Antibody Fv variants against PduU

The binder covered a patch of helices and neighboring strands on PduU, a bacterial microcompartment shell protein from Salmonella typhi, where charged side chains lay among hydrophobic ones. All structures and binding effects described here came from computation, and none was measured in a laboratory.

Target sequence: MERQPTTDRMIQEYVPGKQVTLAHLIANPGKDLFKKLGLQDAVSAIGILTITPSEASIIACDIATKSGAVEIGFLDRFTGAVVLTGDVSAVEYALKQVTRTLGEMMQFTTCSITRT

Starting Fv: VH: QVQLVQSGAEVKKPGASVKVSCKASGYTFIYYSINWVRQATGQGLEWMGWITIYDGSTGYAQKFQGRVTMTRNTSISTAYMELSSLRSEDTAVYYCAREDFQGRDYFLDYWGQGTTVTVSS VL: QSVLTQPPSVSAAPGQKVTISCSGSSSNIGRHGVSWYQQLPGTAPKLLIYDSSTRPSGIPDRFSGSKSGTSATLGITGLQTGDEADYYCGTQNGPNRKNWVFGGGTKLTVL

Co-folded model of the target and the binder:
């Protein structure tokens, strides 16, 4: 097989593209997780996004907050990590709108939303 | 290096309009918002509004709603602020500033040099 | 009605320390991080501190920031004549993270 394993670091680190590499919903997380992350306790879900190039995570935050009643728990624009908080349905909708908008309007490669 | 270069000084009569430009360089323009902030002589900073570059959406301070229009042209990396129905109290230096985000909040990390607008009769 | 209150002026001798306060409310400082801006005479504002206490690259460590409750503080140690400027705090107001409010500014005089 002439192709190297495709999950190694070469694809993302050496050939950067426009991509949503993670979109994940944590429904009804434990209170300790909120506290450990420094988040407000008043919500029932956490959404997680990872976006490349990392600066585009600022766009994801804008889309998410325009889409519904979600808060930005934190953004690290240097890594492209975004944490959203809100009710389960609000966070799920925001994740869907972010991935849809980046994919359809800005030609990002997106991923499926996973949940736990 | 990130740089915001604004258009030159303007002298206007009451009732006229002014359009100030802000040309960005050194970063990917569509990933950031631009805010407009003005400062009358001897006064503090007064926020006017923001424009999100990727989709052109805007939010204006209530004081300016109906008189201000913020636009952009992504092909030349330029943002614009137009203020209409000018009055003498609109005499100020007008700044554009790039809005950045880290952690949980926004901040204005790079500012244009300012554009003086003088409204006199 | 969220107005950030700063003292109109402060002064201190070279080498001394000064603090500049910024008082707000639960809808602004109590909810959002605070940024501080230095405006030297005749120039545009320059970011000194963001997210209440973080210095951007190139800002000397004698500038510091903190936030407690609905108030924020800028600290400047080892004052130099070149620090003579106006200083502004800024933050967002209400649940909308994009609408800005600024303090009235503090004139620092180095005597």
């Amino acid at each position: 097989m002439e192709r190297q394993p495709t999950t190694d670091r070469m694809i993302q680190e050496y050939v950067p593209g426009k991509q949503v590499t993670l979109a994940h919903l944590i429904a009804n997380p434990g209170k300790d997780l909120f506290k450990k992350l420094g988040l407000q306790d008043a919500v029932s879900a956490i959404g997680i996004l990872t976006i490349t190039p990392s600066e585009a995570s600022i766009i994801a935050c804008d889309i998410a907050t325009k889409s519904g009643a979600v808060e930005i728990g934190f953004l690290d624009r240097f890594t492209g990590a975004v944490v959203l908080t809100g009710d389960v349905s609000a966070v799920e909708y925001a994740l869907k709108q972010v991935t849809r908008t980046l994919g359809e309007m800005m030609q990002f490669t997106t991923c499926s939303i996973t949940r736990t | 290096q990130v740089q915001l270069v604004q258009s030159g000084a303007e002298v206007k009569k009451p009732g006229a309009s002014v359009k100030v430009s802000c040309k960005a360089s050194g970063y990917t323009f569509i990933y950031y918002s631009i805010n407009w902030v003005r400062q009358a002589t001897g006064q503090g900073l007064e926020w006017m509004g923001w424009i999100t570059i990727y989709d052109g959406s805007t939010g204006y301070a209530q004081k300016f709603q109906g008189r201000v229009t913020m636009t952009r042209n992504t092909s030349i990396s330029t943002a614009y602020m137009e203020l209409s129905s000018l009055r003498s109290e609109d005499t100020a230096v007008y700044y554009c500033a790039r809005e950045d985000f880290q952690g949980r909040d926004y901040f204005l990390d790079y500012w244009g040099q300012g554009t003086t607008v003088t409204v006199s009769s | 009605q969220s107005v950030l209150t700063q003292p109109p002026s402060v002064s201190a001798a070279p080498g001394q320390k000064v603090t500049i306060s910024c008082s707000g409310s639960s809808s602004n400082i109590g909810r959002h991080g605070v940024s501080w801006y230095q405006q030297l005479p005749g120039t545009a504002p320059k970011l000194l501190i963001y997210d209440s206490s973080t210095r951007p690259s190139g800002i000397p460590d004698r500038f510091s920031g903190s936030k407690s409750g609905t108030s924020a503080t800028l600290g400047i140690t080892g004052l130099q004549t070149g620090d003579e400027a106006d200083y502004y705090c800024g933050t967002q107001n209400g649940p909308n993270r994009k609408n800005w409010v600024f303090g009235g500014g503090t004139k620092l005089t180095v005597l």

Numbering runs sequentially along each chain and follows no antibody scheme. Each mutant was built on and compared with the reference, meaning the best design up to that point.

1. Heavy-chain Y32D and Q102F came together. Tyr32 had hydrogen-bonded to target Glu55 and Arg77 and rested against Ile58, while Gln102 had bonded to target Asp76 and the Arg77 backbone and touched Phe78. With these swaps in, the Fv ended up a much weaker predicted binder. It could not be placed reliably, perhaps because both sets of hydrogen bonds were disrupted.

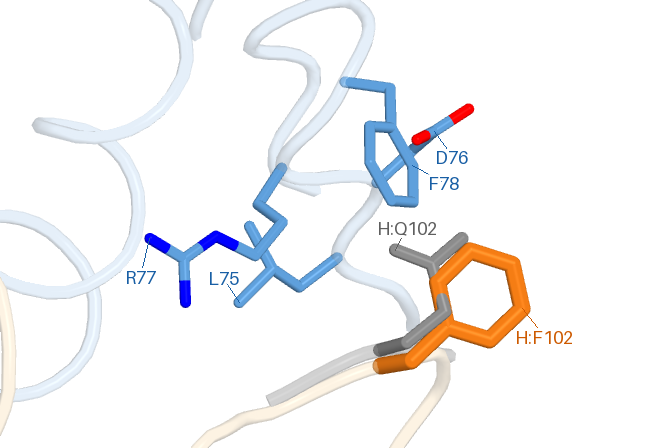
Heavy-chain Q102F near target Leu75, Asp76, Arg77 and Phe78, with the old side chain gray, the new one orange and the target's residues blue. Each close-up shows one of several predicted models, with close polar atoms joined by dashes; the text follows the consensus of the predictions, so the two can differ.

2. Heavy-chain Y32N replaced the same tyrosine, and light-chain R97Y replaced an arginine that had salt-bridged target Glu71 and contacted Ile72. This mutant's modelled grip was far looser than before. No dependable pose emerged. Both mutants so far had lost Tyr32, which suggested that it mattered, though neither isolated it.

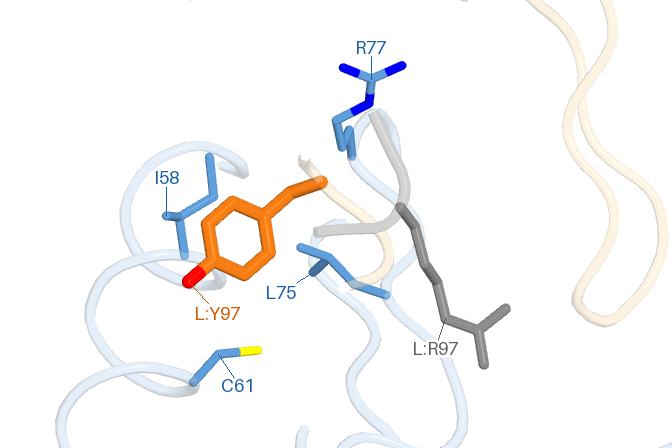
Light-chain R97Y near target Ile58, Cys61, Leu75 and Arg77, with the reference overlaid on the mutant's pose.

3. Heavy-chain G103L and R104V altered CDR-H3, where Gly103 had shared a backbone hydrogen bond with target Leu75 and Arg104 had lain against target Gly73. With both made, recognition was predicted to improve greatly, and this mutant became the reference. Leu103 kept the backbone bond, Val104 only grazed the target strand, and light-chain Arg31 lost its salt bridge to target Glu71. These contacts did not explain the gain.

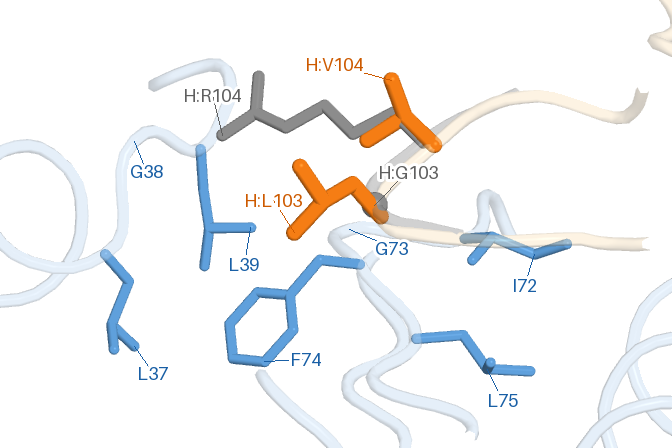
Heavy-chain G103L and R104V beside target Gly38 and Ile72 through Leu75.

4. Heavy-chain S57D replaced a serine hydrogen-bonded to target Lys66, while heavy-chain L103G and V104R undid the previous swaps. The set was flagged for a predicted affinity gain and became the reference. Asp57 formed a salt bridge with Lys66, and the restored residues made their original contacts. Only S57D now separated the reference from the start, so the net gain belonged to it, plausibly through charge pairing.

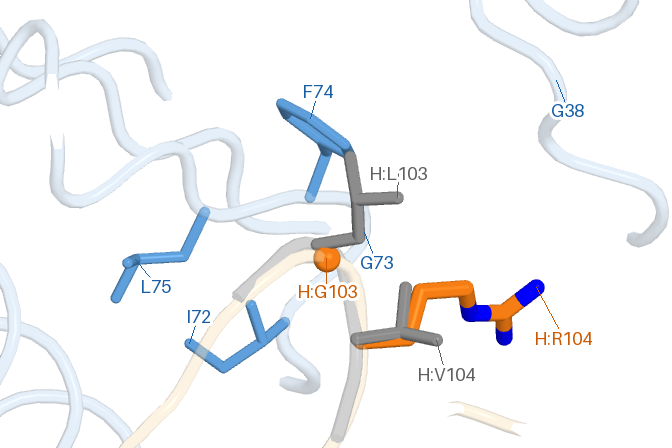
Heavy-chain L103G and V104R beside target Gly38 and Ile72 through Leu75.

5. Heavy-chain D57S removed that partner of target Lys66, and light-chain Q92R changed a residue with no consistent target contact. With these swaps in, the Fv was predicted to bind much like the reference, which stayed. Ser57 returned to a hydrogen bond, and Arg92 did not engage the target. Arg92 may have compensated indirectly, but the contacts left this unclear, and the salt bridge appeared dispensable in this setting.

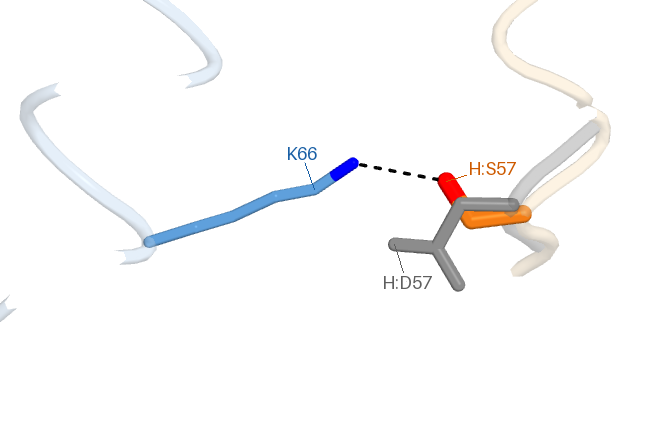
Heavy-chain D57S beside target Lys66.

6. Heavy-chain G103K alone replaced the glycine whose backbone paired with target Leu75. The computed grip was far looser than before, and the Fv had no reliable placement. Since leucine had been tolerated here alongside Val104, bulk alone seemed an incomplete explanation. Another positive charge next to heavy-chain Arg104 may have been the difficulty.

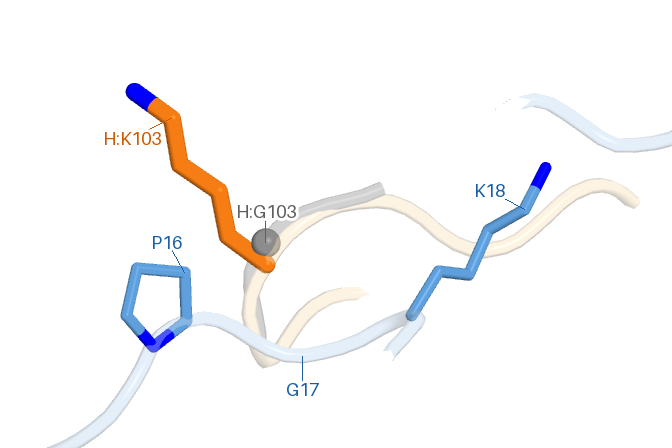
Heavy-chain G103K near target Pro16, Gly17 and Lys18, with the reference overlaid on the mutant's pose.

7. Heavy-chain D55S accompanied light-chain K98T and N99G. Asp55 had salt-bridged target Lys66, touched Met105 and sat near the like-charged Asp62, whereas neither light-chain residue had held a steady contact. With all three made, recognition was expected to deteriorate sharply. The pose was too uncertain to interpret. Losing the Asp55 salt bridge was one possible cause, and a reshaped CDR-L3 was another.

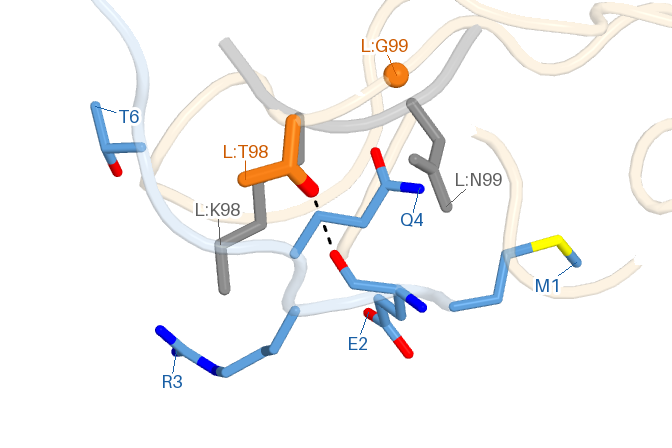
Light-chain K98T and N99G near target Met1 through Gln4 and Thr6, with the reference overlaid on the mutant's pose.

8. Heavy-chain I30L changed a residue nestled against target Met106. The swap was flagged as making little predicted difference to affinity and was not kept. Leu30 touched the same methionine, suggesting that either aliphatic shape suited this spot.

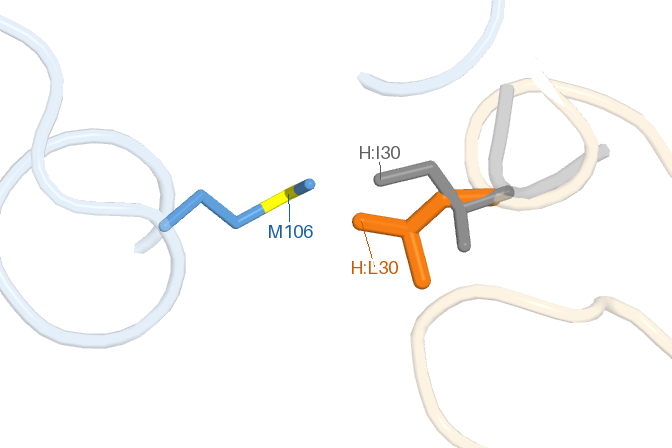
Heavy-chain I30L beside target Met106.

9. Heavy-chain D55V and G103V changed partners of target Lys66 and Leu75, and light-chain N96H changed a residue with no regular contact. With these swaps in, the Fv ended up a far weaker binder in the prediction. Val55 touched target Met105 but could form no salt bridge, Val103 kept the backbone bond and met target Phe74, and His96 reached target Ala69. Heavy-chain Glu99 also came near target Asp62. Poorer charge pairing may have outweighed the added packing, though no single swap could be blamed.

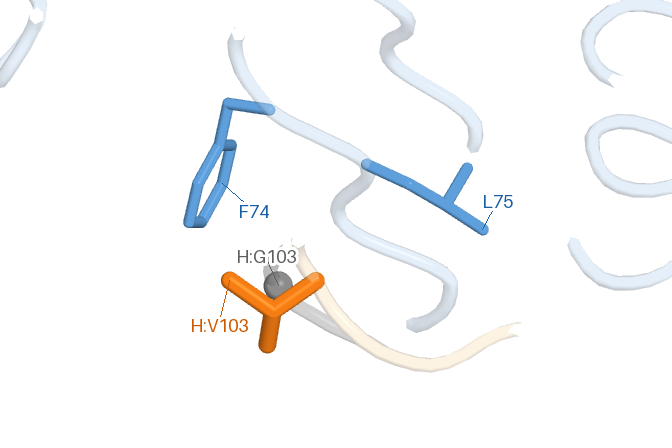
Heavy-chain G103V beside target Phe74 and Leu75.

10. Heavy-chain D55R, D57W and Y106R replaced both aspartates paired with target Lys66 and a tyrosine that had brushed target Cys61 and Asp62. The predicted grip was much looser than before, with no trustworthy pose. Facing the lysine with a positive charge and a bulky ring probably hurt, although Arg106 could also have contributed.

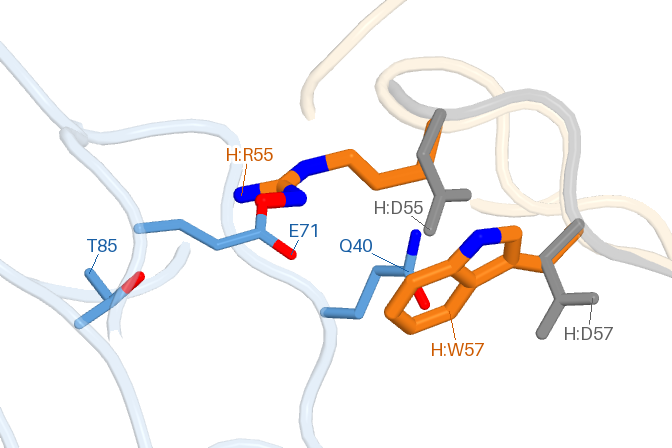
Heavy-chain D55R and D57W near target Gln40, Glu71 and Thr85, with the reference overlaid on the mutant's pose.

11. Heavy-chain E99L changed a CDR-H3 residue with no lasting target contact. Once it was made, recognition was predicted to improve, and this mutant became the reference. Leu99 made no steady contact either, but light-chain Arg97 gained a salt bridge to target Glu71 and contact with Thr65, and heavy-chain Arg104 bonded to the target Gly73 backbone. The benefit was presumably indirect, through loop positioning or less repulsion from target Asp62.

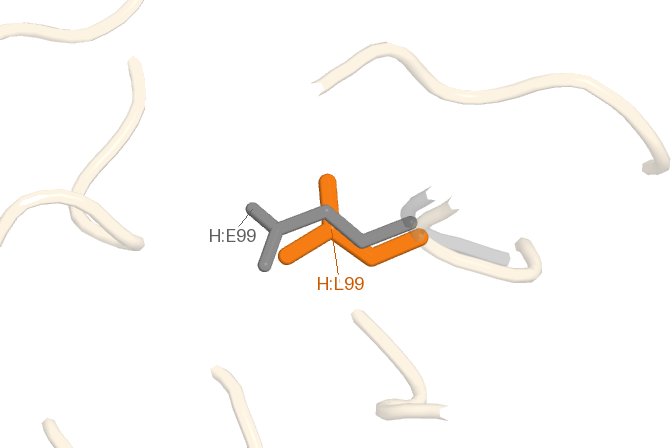
Heavy-chain E99L, with no target residue close enough to be drawn.

12. Heavy-chain Y31V replaced a ring that had covered target Pro53, Glu55, Ala56 and Ile59. The swap was flagged for a predicted affinity loss. Val31 reached only target Glu55 and Ile58, and heavy-chain Ile30 and Tyr54 lost touch with target Met106 and Met105, respectively. Valine seemed too small to span the patch.

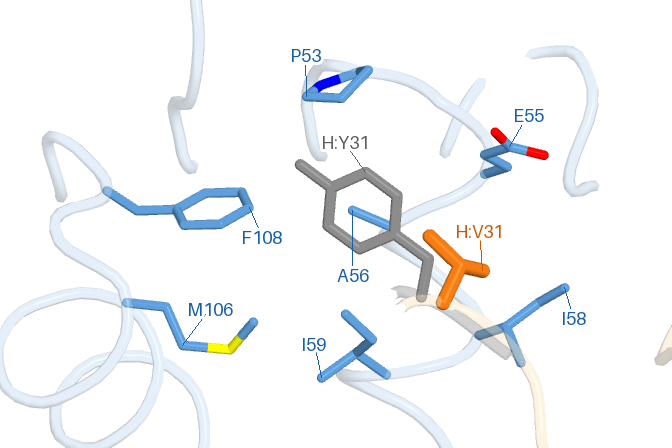
Heavy-chain Y31V among target Pro53, Glu55, Ala56, Ile58 and Ile59.

13. Heavy-chain Y31F removed that ring's hydroxyl, and heavy-chain D100E lengthened the acid paired with target Arg77. With these swaps in, the Fv ended up a weaker predicted binder. Phe31 kept the ring's contacts and added target Met106, and Glu100 kept the salt bridge. However, heavy-chain Tyr32 lost its bond to target Arg77, and light-chain Arg97 lost its bridge to target Glu71. The longer acid may have disturbed the polar network, but neither swap was tried alone.

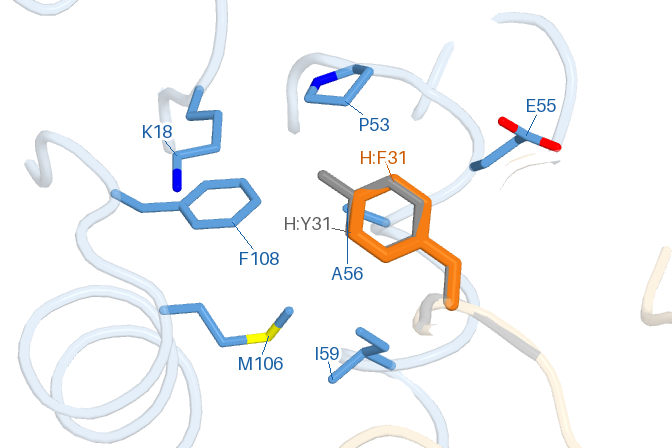
Heavy-chain Y31F among target Pro53, Glu55, Ala56, Ile59 and Met106.

14. Heavy-chain T28N and T52Y came with light-chain K98Y. The threonines had skimmed target Glu55 and Asp62, respectively, and Lys98 had by now paired with Asp62 while lying near target Lys66. The modelled grip was about as tight as before, so the reference stayed. Asn28 remained peripheral, Tyr52 leaned on Asp62, and Tyr98 hydrogen-bonded to Asp62 and lay against Lys66. Losses elsewhere, including the heavy-chain Asp55 salt bridge, may have offset these additions.

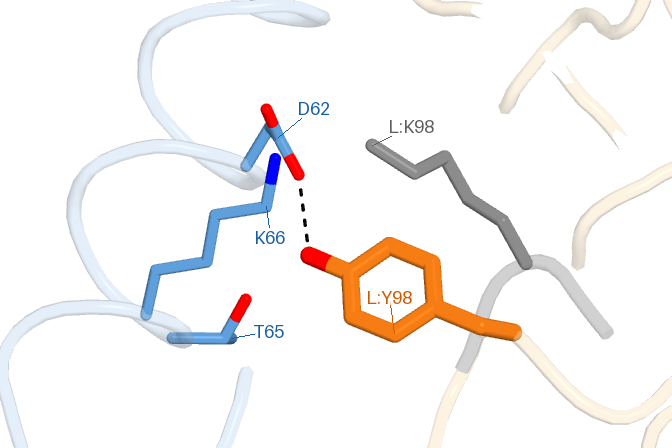
Light-chain K98Y beside target Asp62, Thr65 and Lys66.

The best design of the series was mutant 11, which carried heavy-chain S57D and E99L. Its predicted binding ranked far above that of the start, and its interface was modelled with confidence.

Final Fv: VH: QVQLVQSGAEVKKPGASVKVSCKASGYTFIYYSINWVRQATGQGLEWMGWITIYDGDTGYAQKFQGRVTMTRNTSISTAYMELSSLRSEDTAVYYCARLDFQGRDYFLDYWGQGTTVTVSS VL: QSVLTQPPSVSAAPGQKVTISCSGSSSNIGRHGVSWYQQLPGTAPKLLIYDSSTRPSGIPDRFSGSKSGTSATLGITGLQTGDEADYYCGTQNGPNRKNWVFGGGTKLTVL

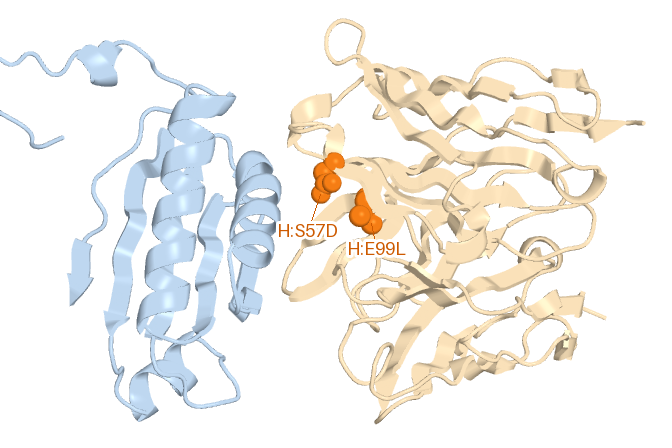
The final complex, with PduU pale blue, the Fv pale orange and the side chains of heavy-chain S57D and E99L as orange spheres.

The predictions favored aromatic cover over the target's helical face. Heavy-chain Tyr31 spanned the patch around target Pro53 and Ile59, Tyr32 bonded to target Glu55 and Arg77, and Tyr54, which was never varied, lay over target Ile59, Asp62 and Ile63. Along the target strand and adjoining loop, the best design retained heavy-chain Asp100 opposite target Arg77, Phe101 in hydrophobic contact, Gln102 bonded to target Asp76, and a backbone bond from Gly103 to target Leu75.

They also favored acids at heavy-chain positions 55 and 57 facing target Lys66, light-chain Arg97 facing target Glu71, and leucine over glutamate at heavy-chain position 99. Heavy-chain position 30 accepted isoleucine or leucine. The clearest things to avoid were valine at heavy-chain position 31 and lysine at 103. Every mutant lacking heavy-chain Tyr32 or Asp55 was also predicted to bind far more weakly, although each carried other swaps.